# Fitting a nanobody to an HPr domain

A patch of leucine, isoleucine and methionine side chains, bordered by asparagines and a glutamate, poses a double chemical problem. A binder must cover the nonpolar surface closely while offering partners to the polar groups it shields from water. Here that patch lies on the helices and adjoining loops of an HPr domain-containing protein from Eubacteriales.

Target sequence: MSEMMIKFQNPEEVLDFVNKVAKYPFNMDMKRGRFVVDAKSILGIMNLGFNNPIELKIYDEDCEELKQEISKYAAA

Starting nanobody: QVQLQESGGGLVQAGGSLRLSCAASGFTSSTGSMGWYRQAPGKEREFVAWILSSGNAYYADSVKGRFTISRDNAKNTVYLQMNSLKPEDTAVYYCARLDRRSGVFKLYWGQGTQVTVSS

Predicted structure:
Amino acid sequence: MSEMMIKFQNPEEVLDFVNKVAKYPFNMDMKRGRFVVDAKSILGIMNLGFNNPIELKIYDEDCEELKQEISKYAAA
Amino acid sequence: QVQLQESGGGLVQAGGSLRLSCAASGFTSSTGSMGWYRQAPGKEREFVAWILSSGNAYYADSVKGRFTISRDNAKNTVYLQMNSLKPEDTAVYYCARLDRRSGVFKLYWGQGTQVTVSS
Repeated sequence: MSEMMIKFQNPEEVLDFVNKVAKYPFNMDMKRGRFVVDAKSILGIMNLGFNNPIELKIYDEDCEELKQEISKYAAA
Repeated sequence: QVQLQESGGGLVQAGGSLRLSCAASGFTSSTGSMGWYRQAPGKEREFVAWILSSGNAYYADSVKGRFTISRDNAKNTVYLQMNSLKPEDTAVYYCARLDRRSGVFKLYWGQGTQVTVSS
């Protein structure tokens, strides 16, 4: 399992993110506080809100290509 | 045919108010989330406000406290109440809707309505 912190400013970024992660076969969850949603669920991610750090959990060790593709959404 | 139709734009003095409306038609779901972006001349389009079907609303920092987004799910319409308008709010305001088509979510755009705030 790999983790990274993600942040979105607006709905266009959420759409772009989901389109990228949906190309990969492995499972991914996004978590903010007590809320956990499927990272491939655009409606679920929208419910986590904008301008908040969100934890991305990637259930595969071979995910470096994905991490580079979504790196622009990485939060500090 | 899906369509988003904005209305309510116009010329207003600084400090004034306008209310924008966007009616959605041709979408098979009444539960799409909707919102507003704006584009000033020579600038990139920027996010303004978004409202989920649940009624949860989100705003860009530049408009928080001055703008309020709301929706009427029965009419498939979203509204943007713009108060305390500033010259920097001058832009074409675009309605946007996130909706599913052929298994894929897409962002749909209206034609835009001009808002001009004079000093």

All structures and outcomes below come from a structural model, so they are plausible predictions that no experiment has checked. Numbering runs sequentially along each chain and follows no antibody scheme. Each variant is built on and compared with the incumbent, the best design so far.

## L52→Q / V104→I

The pair L52→Q / V104→I gives a predicted loss. In the binder, L52 of CDR2 rests against target M46 and N47, while V104 of CDR3 has no stable contact. The variant cannot be placed reliably on the target. A polar amide may suit methionine less well than leucine does, but this variant does not separate the two mutations.

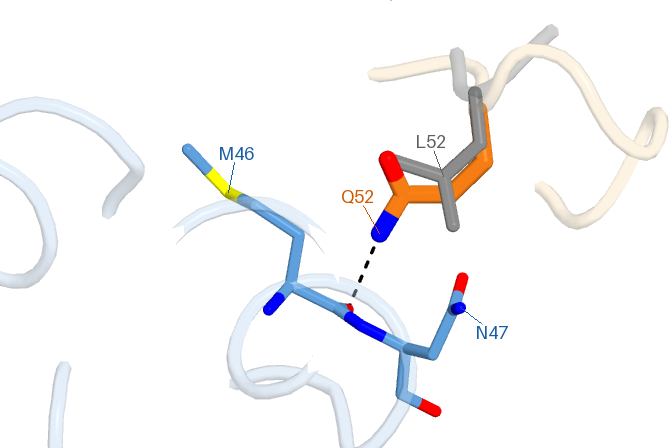
Binder L52→Q, with the old side chain in gray, the new one in orange, and target M46 and N47 in blue. Dashes in these pictures mark polar contacts in a single prediction; some don't hold up in repeat predictions, and the text doesn't count them.

## Y58→F / V104→G / L107→P

A predicted loss follows Y58→F / V104→G / L107→P, and the binding geometry becomes uncertain. In the incumbent, Y58 of CDR2 lies against target G49 and F50, and L107 of CDR3 against target E12 and L15. Phenylalanine removes a hydroxyl, glycine loosens the backbone and proline constrains it; any of these could contribute.

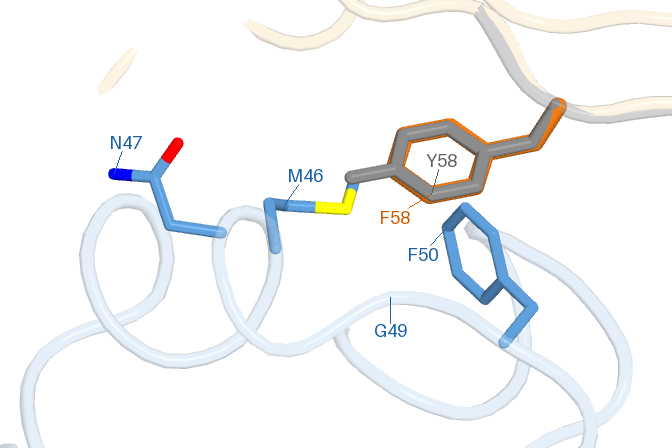
Y58→F, overlaid on the earlier design's pose, near target M46, N47, G49 and F50.

## W50→F

On its own, W50→F produces a predicted loss. This CDR2 tryptophan spans target P11 and M46, and with phenylalanine the model finds no convincing arrangement. The smaller ring probably covers too little of that nonpolar surface.

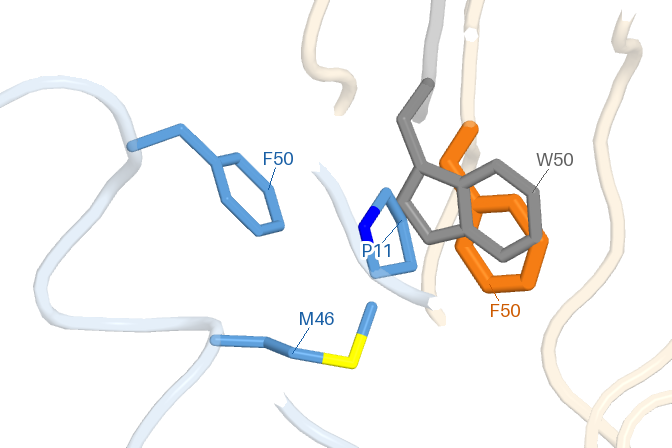
W50→F beside target P11, M46 and F50.

## W50→V / L98→Y

Combining W50→V / L98→Y brings a predicted loss and leaves the placement in doubt. Valine gives up the broad ring over target P11 and M46, while tyrosine adds bulk where L98 of CDR3 meets target I42. A gap, crowding or both could be responsible.

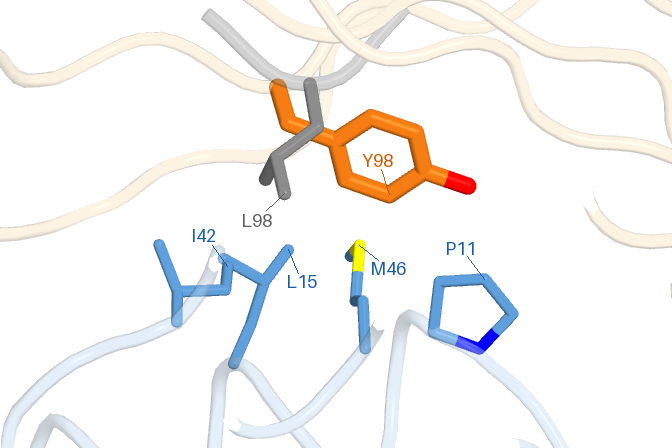
L98→Y among target P11, L15, I42 and M46.

## Y58→K / R100→E / F105→W

With Y58→K / R100→E / F105→W, the prediction is essentially unchanged. Binder K58 keeps the contacts with target G49 and F50, W105 in CDR3 keeps those with target I42 and L43, and position 100 has no lasting contact either way. Framework Y37 and F47 newly reach target N10 and F50, respectively, but the starting design remains the incumbent.

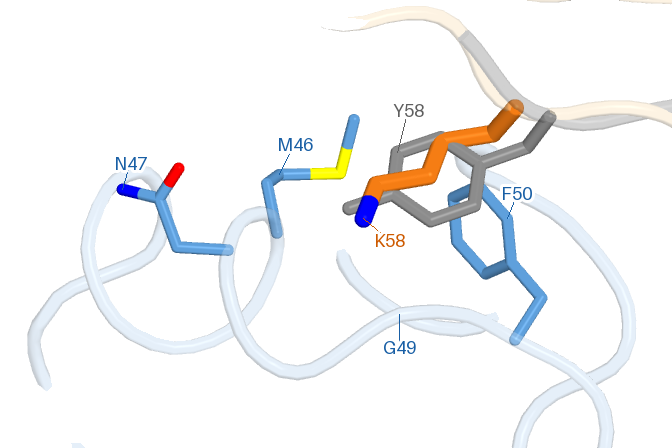
Y58→K near target M46, N47, G49 and F50.

## Y58→L / F105→M

Neither a predicted gain nor a loss comes of Y58→L / F105→M. The smaller side chains retain target F50 and I42 but release G49 and L43. Binder L98 also leaves target I42, while binder F47 picks up target F50, perhaps compensating. Neither mutation is kept.

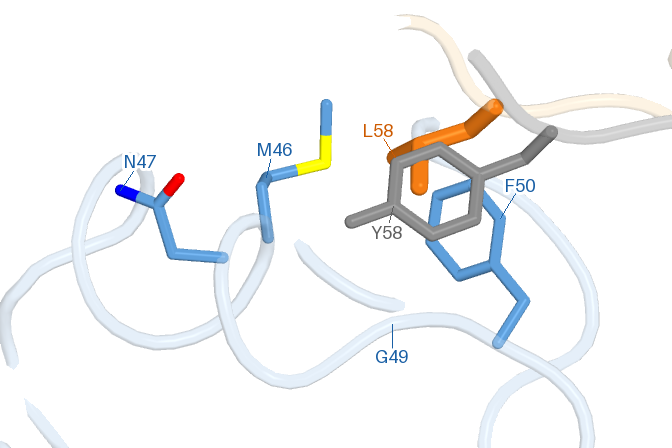
Y58→L near target M46, N47, G49 and F50.

## L98→K

The single mutation L98→K is a predicted loss. Leucine sits against target I42, whereas the lysine variant has no dependable placement. The likely cost is burying a charge beside a hydrocarbon side chain.

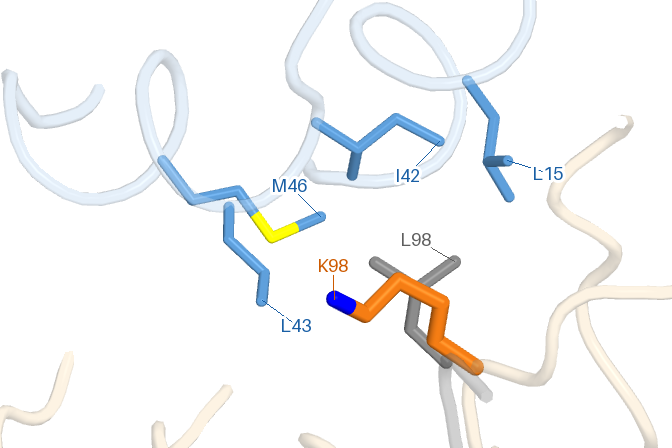
L98→K among target L15, I42, L43 and M46.

## V104→I

Alone, V104→I leaves the prediction about level and is not adopted. Neither side chain engages the target steadily. This suggests that glutamine at binder position 52 drives the first variant's loss.

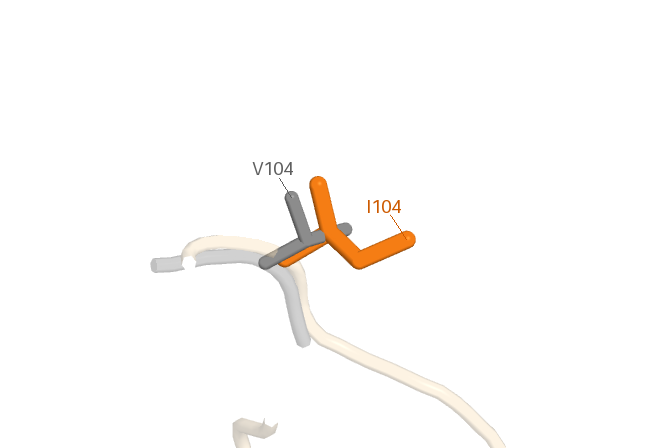
V104→I, with no target residue close enough to draw.

## V104→I / F105→W

Together, V104→I / F105→W yield a predicted gain and define a new incumbent. Binder I104 still has no stable contact, and W105 meets target I42 and L43 as phenylalanine does. Since V104→I alone is neutral, the larger ring probably helps by covering those residues more fully. Its earlier appearance with K58 and E100 brings no gain, so the accompanying residues seem to matter.

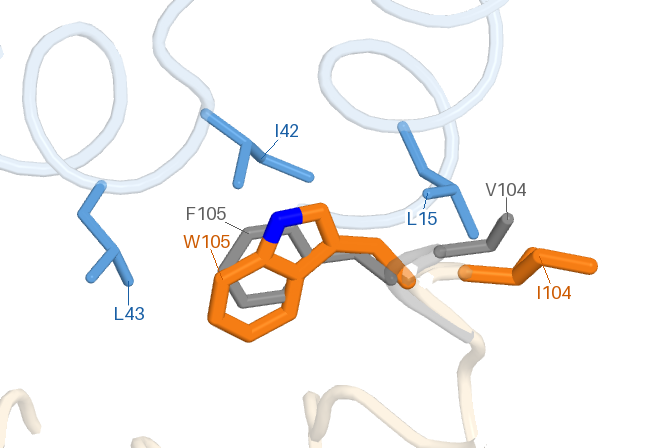
F105→W and V104→I with target L15, I42 and L43.

## L98→I / K106→Y

The prediction hardly moves with L98→I / K106→Y, so the incumbent stands. Binder I98 keeps target I42 and adds L15, but binder L107 loses L15, which may amount to an even trade. Position 106 of CDR3 only grazes target L15 with either side chain.

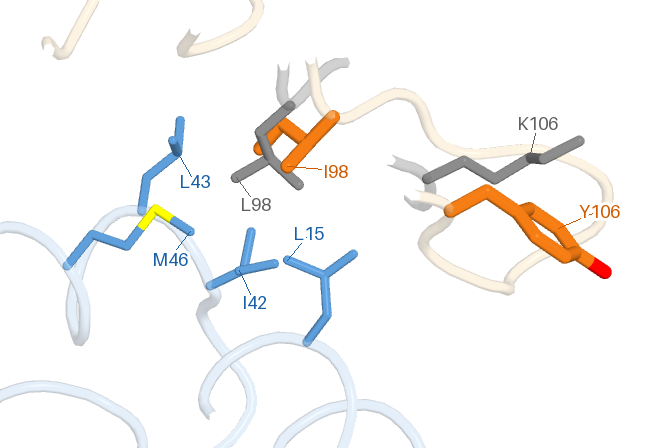
L98→I and K106→Y with target L15, I42, L43 and M46.

## Y58→K

Made alone on this incumbent, Y58→K causes a large predicted loss. Tyrosine lies against target G49 and F50, and with lysine no reliable complex emerges. Losing the ring cannot be the whole explanation, because earlier combinations tolerate both lysine and leucine here. The contacts leave the difference unexplained.

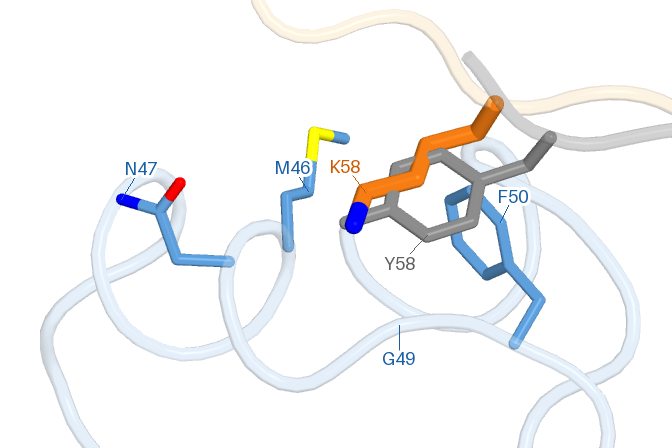
Y58→K beside target M46, N47, G49 and F50.

## W50→M

A large predicted loss accompanies W50→M. In this incumbent the tryptophan covers target P11, and the methionine variant cannot be positioned with confidence. Taken with the phenylalanine result, this suggests that hydrophobicity is insufficient without the broad, rigid indole, a good partner for a proline ring.

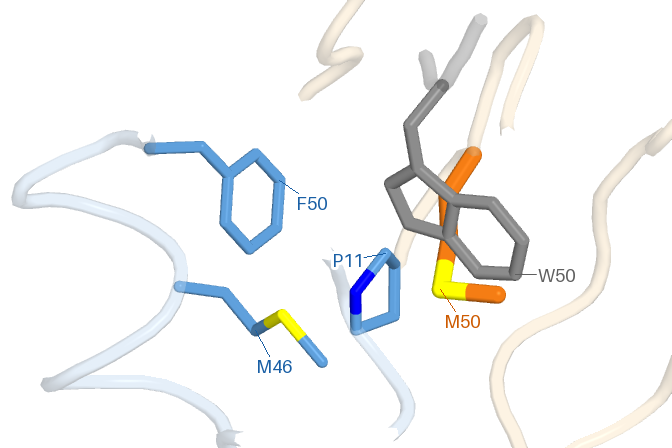
W50→M beside target P11, M46 and F50.

## S54→D / L107→M

S54→D / L107→M delivers a predicted gain, and both mutations are carried forward. Binder position 107 shifts from target E12 and L15 to P11 and E12. In CDR2, D54 brushes target N47, where serine has no steady contact. Binder L52 moves from target N47 to L43, while binder N56 and Y58 gain hydrogen bonds to N47. Better pairing of that amide may help, as may methionine's flexibility, but neither mutation can be credited alone.

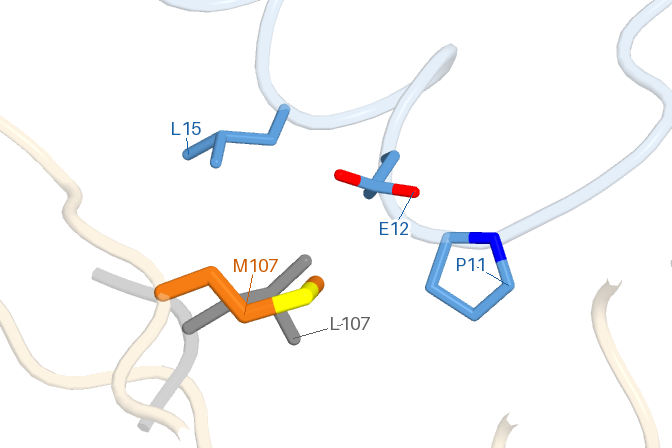
L107→M beside target P11, E12 and L15.

## L98→I

By itself, L98→I now gives a predicted gain and joins the incumbent. The side chain keeps target L15 and I42 and exchanges M46 for P11, although framework Y37 and W109 lose packing against target E12. Isoleucine branches closer to the backbone, which may fit this surface better. Its earlier neutral showing involves Y106 and a different incumbent, so the benefit appears to depend on context.

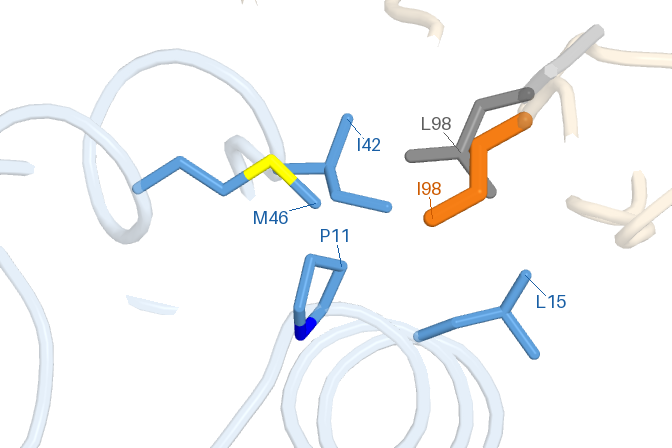
L98→I among target P11, L15, I42 and M46.

## L52→F

For L52→F, the result is a large predicted loss. Leucine touches target L43, M46 and N47, whereas phenylalanine retains only M46. Binder W50 regains target M46, but two hydrogen bonds disappear: binder N56 to target N47, and binder Y58 to the target M46 backbone. The bulkier ring probably displaces its CDR2 neighbours from their polar partners.

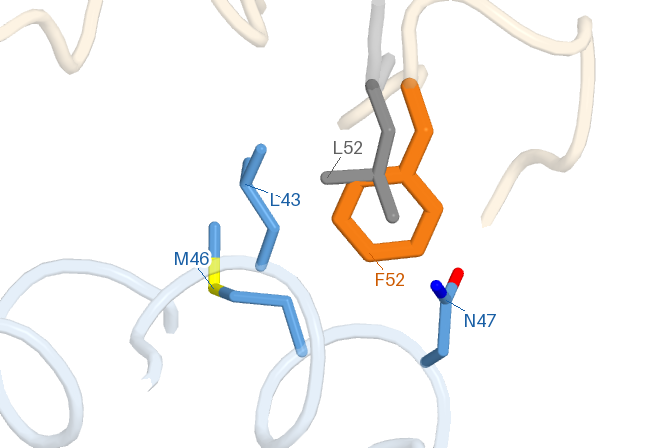
L52→F beside target L43, M46 and N47.

## T31→N / Y58→K / K106→Y

The combination T31→N / Y58→K / K106→Y brings a predicted gain and becomes the incumbent. Binder K58 keeps target G49 and F50, adds packing against N47, and hydrogen-bonds to the backbone of N47 where tyrosine uses that of M46. Binder D54 gains a hydrogen bond to target N47, and binder F47 and W50 reach target F50 and M46, respectively, while binder I98 releases target P11.

Position 31 in CDR1 still lacks a stable contact, and position 106 still only skims target L15. Lysine may suit position 58 now that acidic D54 shares its loop, but this is an inference, and the three mutations are not separated.

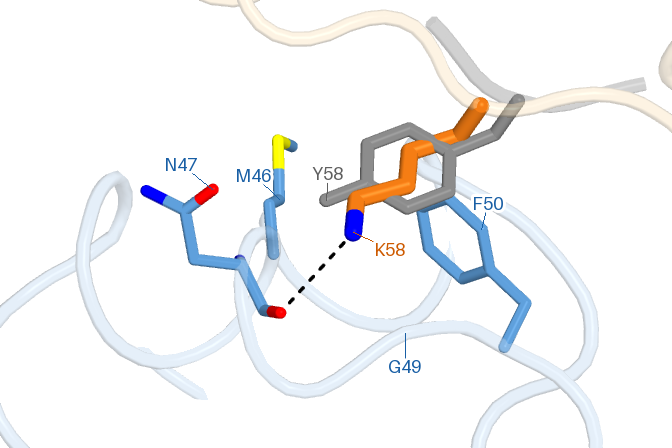
Y58→K with target M46, N47, G49 and F50.

## The resulting design and what the target favors

This last incumbent is the best design overall, a large predicted gain over the start with a confidently modelled interface. It carries T31→N / S54→D / Y58→K / L98→I / V104→I / F105→W / K106→Y / L107→M.

Final nanobody: QVQLQESGGGLVQAGGSLRLSCAASGFTSSNGSMGWYRQAPGKEREFVAWILSDGNAKYADSVKGRFTISRDNAKNTVYLQMNSLKPEDTAVYYCARIDRRSGIWYMYWGQGTQVTVSS

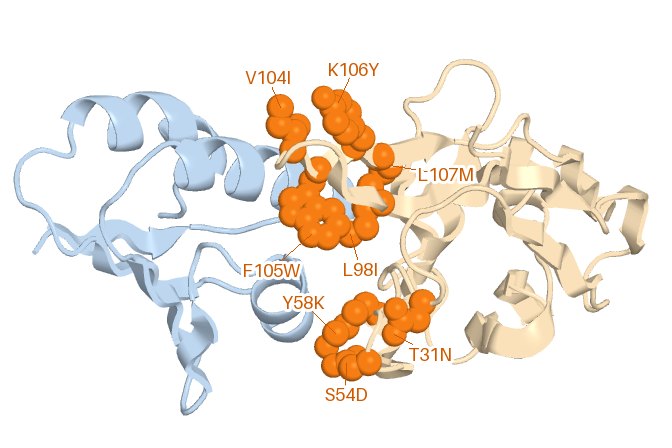
The final complex, with the target in pale blue, the binder in pale orange, and side chains that differ from the start as orange spheres.

The predictions favor a closely shaped nonpolar core. In CDR2, that means a broad tryptophan at 50 over target P11 and M46, and a compact leucine at 52 against target L43, M46 and N47. In CDR3, branched I98 and aromatic W105 cover target L15 and I42, while flexible M107 lies along target P11, E12 and L15. Framework aromatics extend the surface, with F47 against target N10, P11 and F50, and W109 against target E12.

Around this core, the predictions favor hydrogen-bonding partners. Binder D54, N56 and K58 converge on target N47, binder Y37 bonds to target N10 and the E12 backbone, and the backbone of binder W105 bonds to target N19. Binder positions 31, 104 and 106 offer little direct contact.

The changes to avoid are shrinking W50, making position 52 polar or bulky, and placing a positive charge at 98. Lysine at 58 calls for caution: it accompanies no change, a large predicted loss or a predicted gain depending on the rest of the binder, so it must be judged together with its neighbours.